User: The patch I want to cover on this target poses a mixed problem: it is mostly greasy, with leucines, valines, alanines and prolines, yet an arginine puts positive charge beside it and loops expose polar backbone. The target is an FHA domain containing protein from Anaeromyxobacter. Here are the target and the 68-residue minibinder I start from.
Target: MLRVTASVSGRQGEALRGYLLTWLARQYRDADLRAFVREHPQDWLVWEAGPWRPPSRRRETLRTEEVRFAATAKEPIAIVLEPGPDGAPLRVGRAAGNDIVIDDPTLSRAHLELVRDGDARWRVADVGSSNGTRLAGARIGREPVPLPVGVALEAGAARLSLYDAAALFLRLRGAS
Starting binder: MTDEEKLDKAFEKAWDELKEAGKLGSPNAYAYVFSAGKKVAEENGIDKDELLEEYDEFMKRKFKELLQ

The predicted pose of the binder on its target:
Amino acid sequence: MLRVTASVSGRQGEALRGYLLTWLARQYRDADLRAFVREHPQDWLVWEAGPWRPPSRRRETLRTEEVRFAATAKEPIAIVLEPGPDGAPLRVGRAAGNDIVIDDPTLSRAHLELVRDGDARWRVADVGSSNGTRLAGARIGREPVPLPVGVALEAGAARLSLYDAAALFLRLRGAS
Amino acid sequence: MTDEEKLDKAFEKAWDELKEAGKLGSPNAYAYVFSAGKKVAEENGIDKDELLEEYDEFMKRKFKELLQ
Repeated sequence: MLRVTASVSGRQGEALRGYLLTWLARQYRDADLRAFVREHPQDWLVWEAGPWRPPSRRRETLRTEEVRFAATAKEPIAIVLEPGPDGAPLRVGRAAGNDIVIDDPTLSRAHLELVRDGDARWRVADVGSSNGTRLAGARIGREPVPLPVGVALEAGAARLSLYDAAALFLRLRGAS
Repeated sequence: MTDEEKLDKAFEKAWDELKEAGKLGSPNAYAYVFSAGKKVAEENGIDKDELLEEYDEFMKRKFKELLQ
């Protein structure tokens, strides 16, 4: 059984769980949508493997040549998202003290935050990162903005995407 | 048509194309849907925040429908 635990640090003693996307696809290959959502009702953050690709070929390509993750490309990792205690933001960055640790040299030690609002929707804010955070190619700042399912979130050169349970299920089935 | 209706029409068309092709689960599926709305937003001067909000509402509705 291949299971990769993303490096996360839980503040109240609970760590966020990460899984290889391909392992999840195999585990749930015969499950139906409702069964999957019942077992995994939480949202997910997927850390995409492989080289970053820009959203448009007609735009100047952002180059990530200094980032070595492409040379060591691994499978995507799906991280279960649960709101922090009392609605506290989830902190994302390279440093071990974050709630989600992305071990990528282009991320700042404290890079971005994910905040779940009262309507069970996620918002994202850059917290002063050196290399910036982009949502659908556009730089974001400290003011939280909506983070919808499937829109490319780039922290430095790392590619991240939000999935709700149903969207992740479709992704697991569509990984042919 | 309102800006909201123009965006919704673009998202719906893209979604239906993916569904017919059996590609709603591909890694690029949701970027495809978003890009359809982005093109309409650029053509009609629709604000980026409005595009994101309308896309989010659209996607939540579609996934809710799948769970029925």
How does the binder meet that patch?

Advisor: FHA domains are best known for recognizing phosphothreonine peptides. Here two binder helices do most of the work. In helix 2, Y30 and F34 face the target's G150, V151, Y163 and A167. In helix 3, L52, Y55 and D56 lie near the target's P148, D56 and E57 pair with its R121, and F63, L66 and L67 cover its helices around L33, V37 and L170. All of this, poses and outcomes alike, comes from models; no experiment has tested any of it.

User: Take Y55->W + K60->P first, both in helix 3. How does the double replacement alter the interaction?

Advisor: Y55 packs against the target's P148 and V151 and hydrogen-bonds to the backbone of V149. K60 lies against R121, positive beside positive. The interaction is predicted to be greatly diminished, so the parent sequence stays as it is. The model finds no reliable placement for this mutant, which leaves no new contacts to read. Proline tends to disrupt a helix, so P60 may contribute, but the two replacements can't be separated.

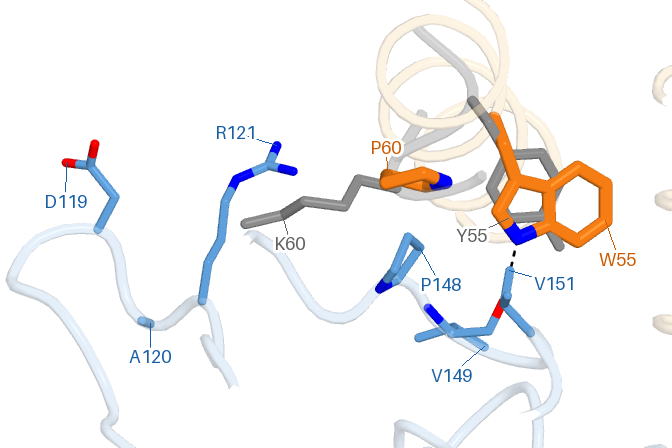
Close-up of Y55->W + K60->P, with old side chains gray, new ones orange and the target's R121, P148, V149 and V151 blue. Here and below, any dashes link polar atoms that lie close in one sampled model; the text follows the consensus of the predictions, so the two can differ.

User: What does D56->Y + K64->I do to binding?

Advisor: Both residues are in helix 3. D56 forms a salt bridge with the target's R121 and touches P148, while K64 has no lasting contact. The pair is predicted to enhance binding, by a plain margin, and this mutant becomes the parent sequence. Y56 gives up the salt bridge but still lies against R121 and P148; I64 touches nothing steadily. Perhaps an aromatic ring uses the proline and the arginine's long side chain better than a small acid does, though K64->I came along too.

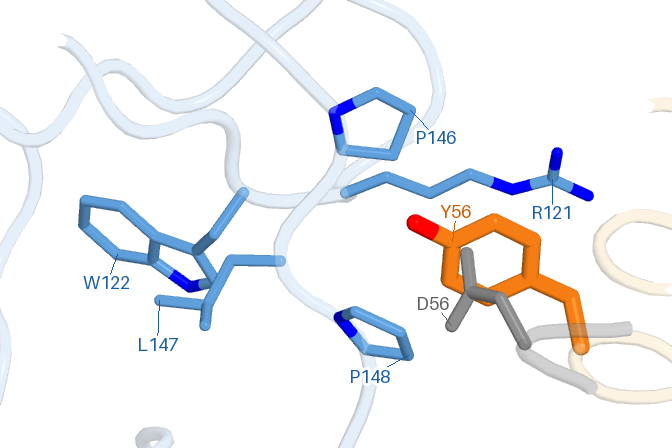
Close-up of D56->Y beside the target's R121, W122, P146, L147 and P148.

User: Now F34->Y in helix 2 with L66->Y in helix 3. What binding is expected?

Advisor: F34 packs on the target's V151, and L66 on its L170. Binding is likely much impaired relative to the parent sequence, which is kept. No dependable pose emerges. Y66 is bulkier and more polar than leucine, which may suit the greasy surface at L170 poorly, but F34 changed at the same time.

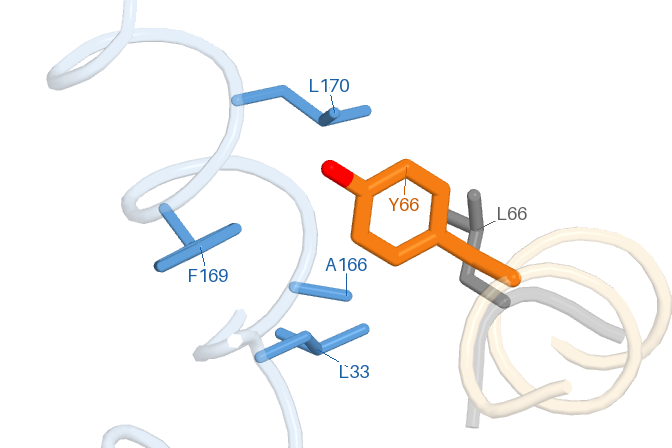
Close-up of L66->Y, laid onto the parent's pose, near the target's L33, A166, F169 and L170.

User: How does Y30->P + K48->I compare with the parent sequence?

Advisor: Y30, in helix 2, now lies against the target's V149, Y163 and A167. K48, in helix 3, has no steady partner. The mutant is predicted to underperform the parent sequence by a wide margin, so neither replacement is kept. Its pose is too uncertain to interpret. Proline removes the aromatic ring, a likely loss at a position with three target neighbors.

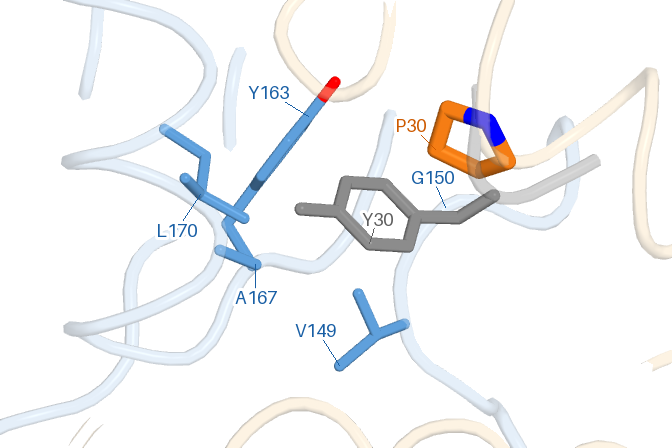
Close-up of Y30->P near the target's V149, G150, Y163, A167 and L170.

User: A milder-looking pair: K23->T in a loop and L52->I in helix 3. Does the interaction change?

Advisor: K23 makes no steady contact, and L52 packs on the target's P146 and P148. The interaction is predicted to be diminished, plainly but not drastically, and the parent sequence stands. I52 keeps both prolines. Elsewhere, F34 gains A136 and K38 hydrogen-bonds to that residue's backbone, while F63 loses V37. These mixed changes don't clearly explain the result.

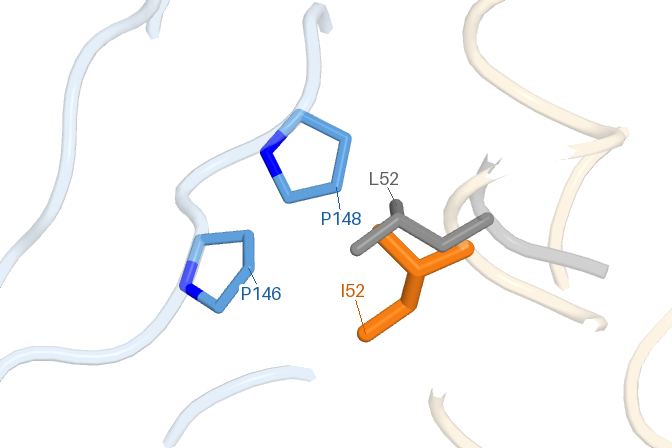
Close-up of L52->I against the target's P146 and P148.

User: What does F34->V + L67->F do to binding?

Advisor: F34 rests on the target's V151. L67, near the end of helix 3, packs on L33, R34 and V37, and its backbone hydrogen-bonds to R34. The pair is predicted to impair binding severely, and the parent sequence is unchanged. The model offers no trustworthy pose. V34 is smaller and has no ring, so it probably covers less of the target, but F67 may matter as well.

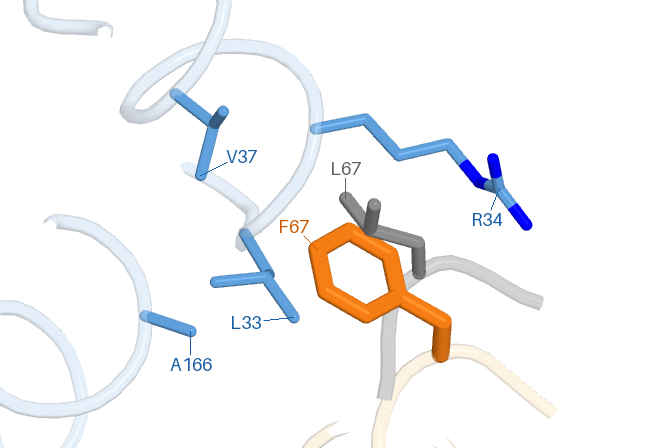
Close-up of L67->F near the target's L33, R34, V37 and A166.

User: And Y55->K + L67->A, both in helix 3?

Advisor: Y55 touches the target's P148 and hydrogen-bonds to the backbone of V149; L67 covers L33, R34 and V37. Expected binding is likely far weaker than that of the parent sequence, which remains in place. No contacts can be read with confidence. A67 offers much less greasy surface than leucine, and K55 lacks a ring, so either could be costly.

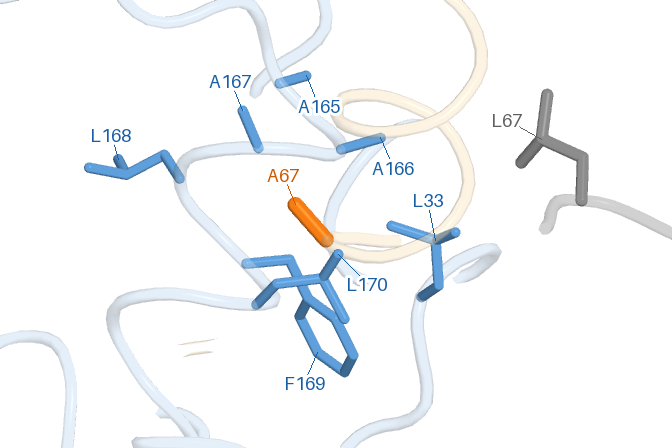
Close-up of L67->A, laid onto the parent's pose, near the target's L33, A165, A166, A167, L168, F169 and L170.

User: Next is A21->E in helix 1 with Y55->L. How does that mutant measure up?

Advisor: A21 has no steady target contact, while Y55 has its packing on P148 and its hydrogen bond to V149's backbone. The mutant probably falls far short of the parent sequence, according to the prediction, and isn't carried forward. Its pose is unreliable. L55 stays greasy but can't form a side-chain hydrogen bond, a plausible cost beside exposed backbone.

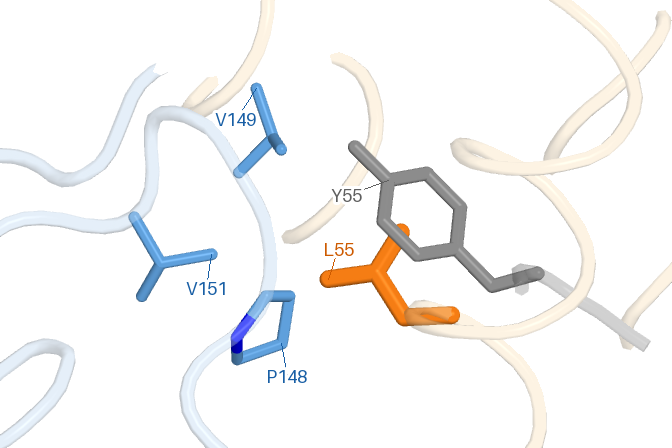
Close-up of Y55->L near the target's P148, V149 and V151.

User: How does M59->F + L66->M, again in helix 3, affect the interaction?

Advisor: M59 only grazes the target's V149, whereas L66 packs on L170. The interaction is predicted to be greatly diminished, and both original residues stay. The modelled complex is too uncertain to show new contacts. M66 is still greasy, so polarity doesn't explain this one, and the cause can't be assigned to either position.

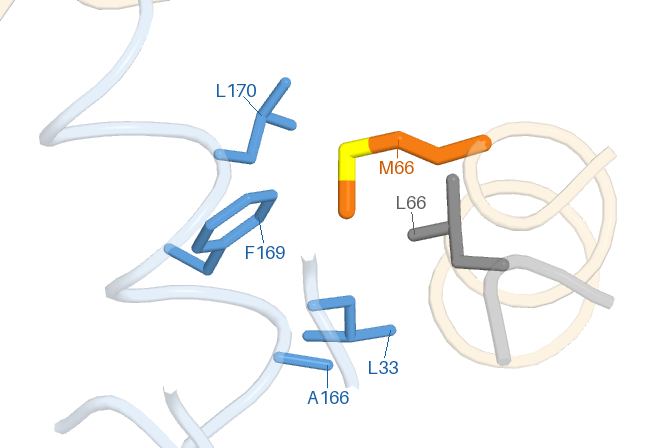
Close-up of L66->M near the target's L33, A166, F169 and L170.

User: What does K23->R + Y30->A do to binding?

Advisor: K23 sits in a loop away from any steady partner. Y30 packs on the target's V149, Y163 and A167. The pair is predicted to impair binding severely, leaving the parent sequence in place. There is no dependable pose. Alanine leaves little side chain to fill the space of a tyrosine, the likelier problem because K23 has no steady contact to lose.

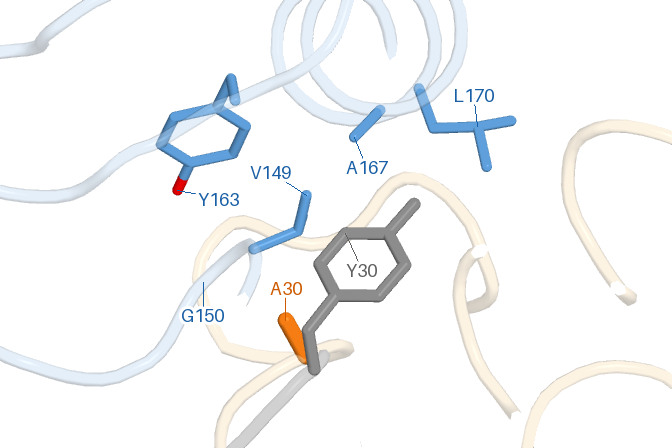
Close-up of Y30->A near the target's V149, G150, Y163, A167 and L170.

User: Consider L52->V + Y55->I, two neighbors on helix 3. What is the expected outcome?

Advisor: L52 lies on the target's P146 and P148; Y55 shares P148 and hydrogen-bonds to V149's backbone. Binding is likely much impaired relative to the parent sequence, which carries on. No new contacts can be trusted. I55 loses both the ring and the hydrogen-bonding group, and V52 is smaller than leucine, so the loss may come from either or both.

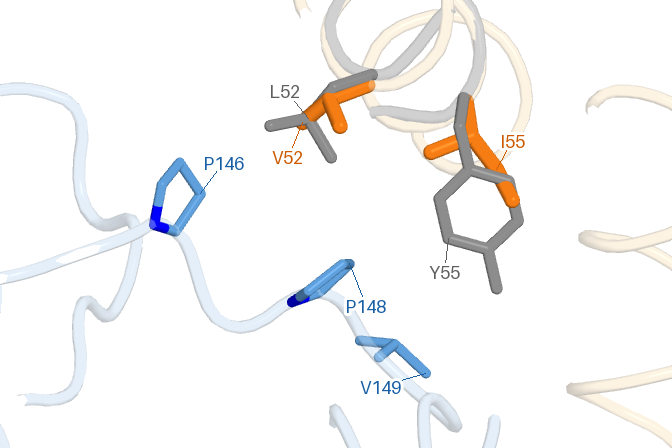
Close-up of L52->V + Y55->I, laid onto the parent's pose, near the target's P146, P148 and V149.

User: F34->H + L52->T brings in more polar side chains. How does it compare?

Advisor: F34 packs on the target's V151, and L52 on P146 and P148. The mutant is predicted to underperform the parent sequence by a wide margin and is dropped. This time the pose can be read: H34 still meets V151, but T52 keeps only P146. Y55 gains V151, K38 hydrogen-bonds to A136's backbone, and F63 trades V37 for V149. Smaller, more polar T52 probably suits the prolines less well, though H34 may share the blame.

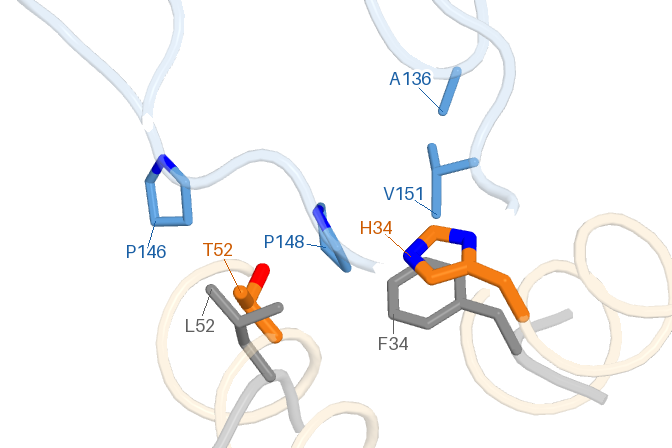
Close-up of F34->H + L52->T near the target's A136, P146, P148 and V151.

User: How would E53->Y + F63->L in helix 3 alter the interaction?

Advisor: E53 forms a salt bridge with the target's R121, and F63 packs on V37, D164, A165 and A166. The interaction is predicted to be greatly diminished, so the parent sequence holds. Y53 merely skims R121, and L63 now meets V149, A166 and A167. F34 gains A136 and Y55 gains V151, but L52 loses P146. The lost charge pairing and the smaller side chain at 63 are both plausible causes.

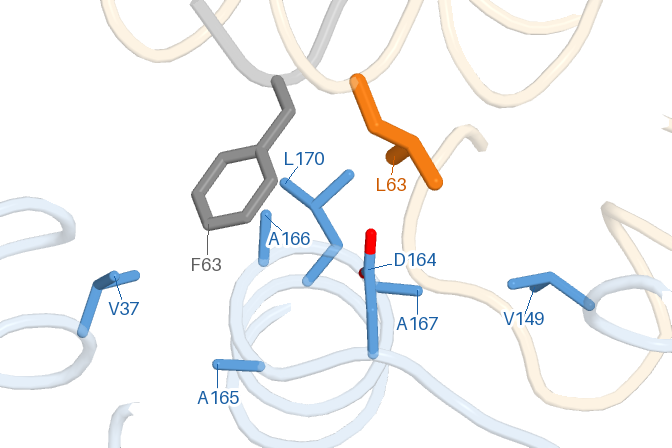
Close-up of F63->L near the target's V37, V149, D164, A165, A166, A167 and L170.

User: What does Y56->L + L66->I do to binding?

Advisor: Y56 lies against the target's R121 and P148, and L66 against L170. The pair is predicted to impair binding severely, and the parent sequence keeps both residues. The pose is not reliable enough to describe. L56 has no aromatic ring to lay against R121, which may hurt, but I66 can't be ruled out.

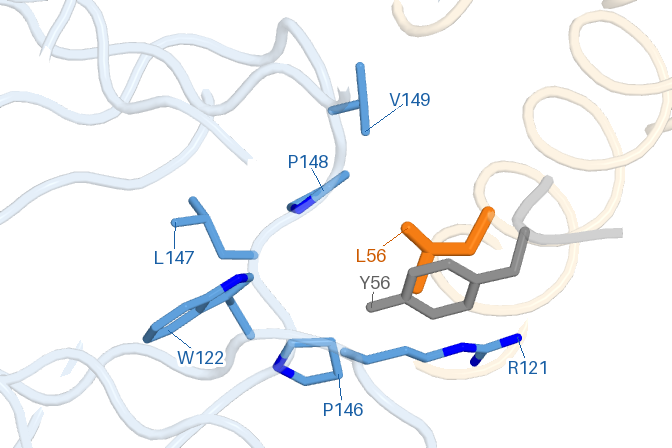
Close-up of Y56->L near the target's R121, W122, P146, L147, P148 and V149.

User: Now a charge swap at two places: K19->E in helix 1 and E53->R in helix 3. What is expected?

Advisor: K19 has no steady contact; E53 holds its salt bridge to the target's R121. Binding is likely far poorer than the parent sequence's, which stays. E19 still touches nothing steadily, and R53 has no lasting contact either. Swapping an acid for a positive charge near R121 probably replaces attraction with repulsion.

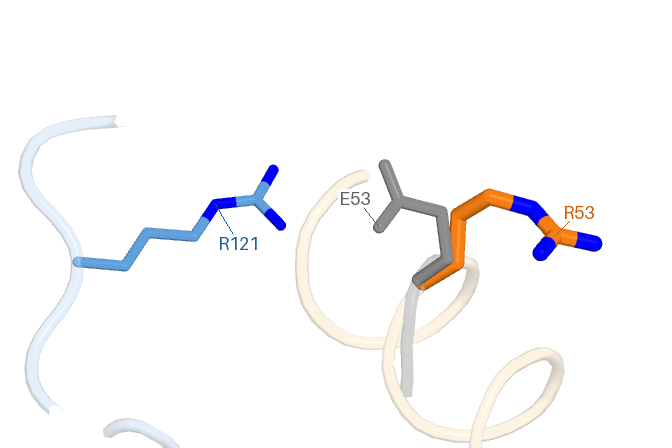
Close-up of E53->R near the target's R121.

User: How does F34->I + L66->V fare against the parent sequence?

Advisor: F34 covers the target's V151, and L66 covers L170. The mutant probably trails the parent sequence by a wide margin, the model suggests, and is set aside. No firm pose is available. Both new side chains are greasy but smaller than the old ones, so lost coverage is a reasonable guess at either position.

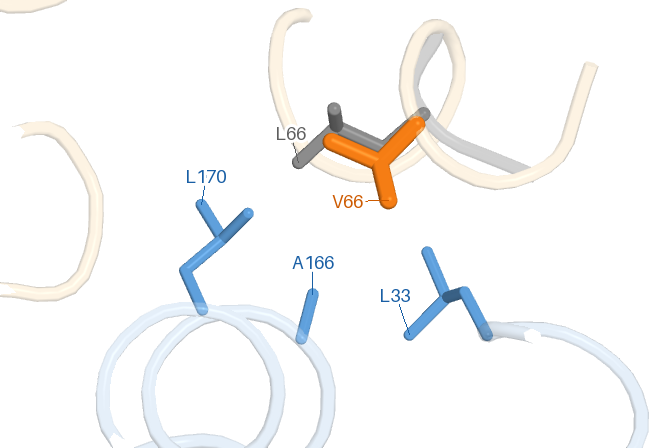
Close-up of L66->V, laid onto the parent's pose, near the target's L33, A166 and L170.

User: Y30->P + Y56->D restores the starting residue at 56. Does the interaction change?

Advisor: Y30 packs on the target's V149, Y163 and A167, and Y56 on R121 and P148. The interaction is predicted to be greatly diminished, and Y30 and Y56 are retained. The whole pose shifts. P30 reaches only G150, while D56 regains its salt bridge to R121 and still touches P148. But E53 loses its own salt bridge, F63 loses V37, and L52 trades P146 for L135; F34 gains A136 and Y55 gains V151. The missing ring at 30 is a likely cost that D56 doesn't offset.

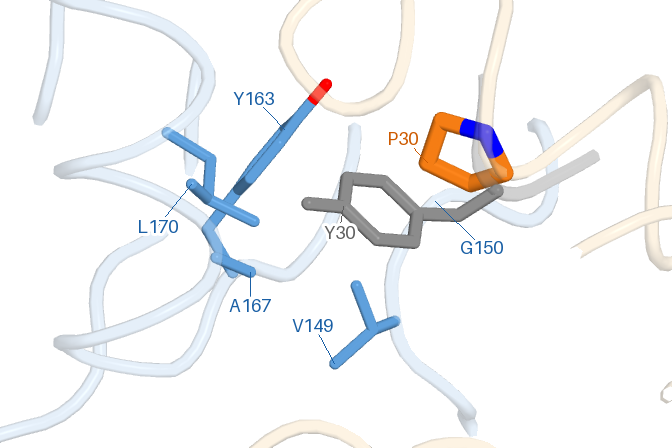
Close-up of Y30->P near the target's V149, G150, Y163, A167 and L170.

User: What does F34->Y + M59->A do to binding?

Advisor: F34 packs on the target's V151, and M59 has only a slight touch on V149. The pair is predicted to enhance binding, by a plain margin, so this mutant becomes the parent sequence. Y34 keeps V151, A59 has no steady contact, and Y30 loses Y163. These contacts don't show where the gain comes from. They do suggest that Y34 is tolerated, which shifts suspicion for the earlier F34->Y + L66->Y mutant toward Y66.

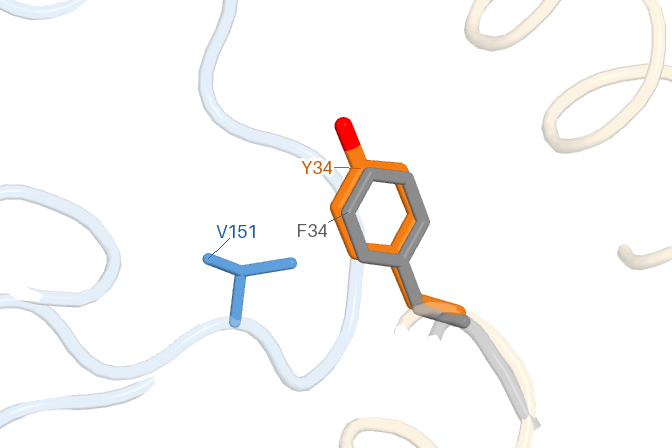
Close-up of F34->Y near the target's V151.

User: Which sequence is the overall best, then?

Advisor: It is this last one, which carries D56->Y, K64->I, F34->Y and M59->A and is predicted to be far better than the start.
Final binder: MTDEEKLDKAFEKAWDELKEAGKLGSPNAYAYVYSAGKKVAEENGIDKDELLEEYYEFAKRKFIELLQ

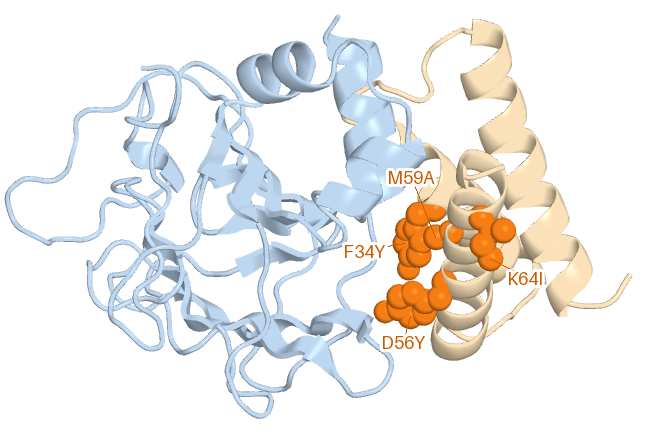
The whole final complex, with the target pale blue, the binder pale orange and the side chains that differ from the start as orange spheres.

User: So what does this target want from a binder?

Advisor: The predictions favor aromatic residues on helix 2. Y30 should keep its ring, since proline and alanine both fare badly there. Position 34 accepts tyrosine or phenylalanine over V151, while valine, isoleucine and histidine all appear in mutants that do much worse.

On helix 3, they favor leucine at 52 against P146 and P148, and tyrosine at 55, which combines a ring on P148 with a hydrogen bond to V149's backbone. Tryptophan, lysine, leucine and isoleucine at 55 all come out far worse, each with a partner replacement. At 56, tyrosine looks better than aspartate over R121, though K64->I accompanied that gain. A negative charge at 53 suits R121; avoid a positive one. Farther along, F63, L66 and L67 cover the greasy helices, and no replacement tried at these positions comes with a gain.

Avoid proline within the helices, small side chains where a ring or leucine does the covering, and polar ones against the prolines. Most replacements came in pairs, so these are leanings rather than rules, and only experiments can show whether any of these designs binds.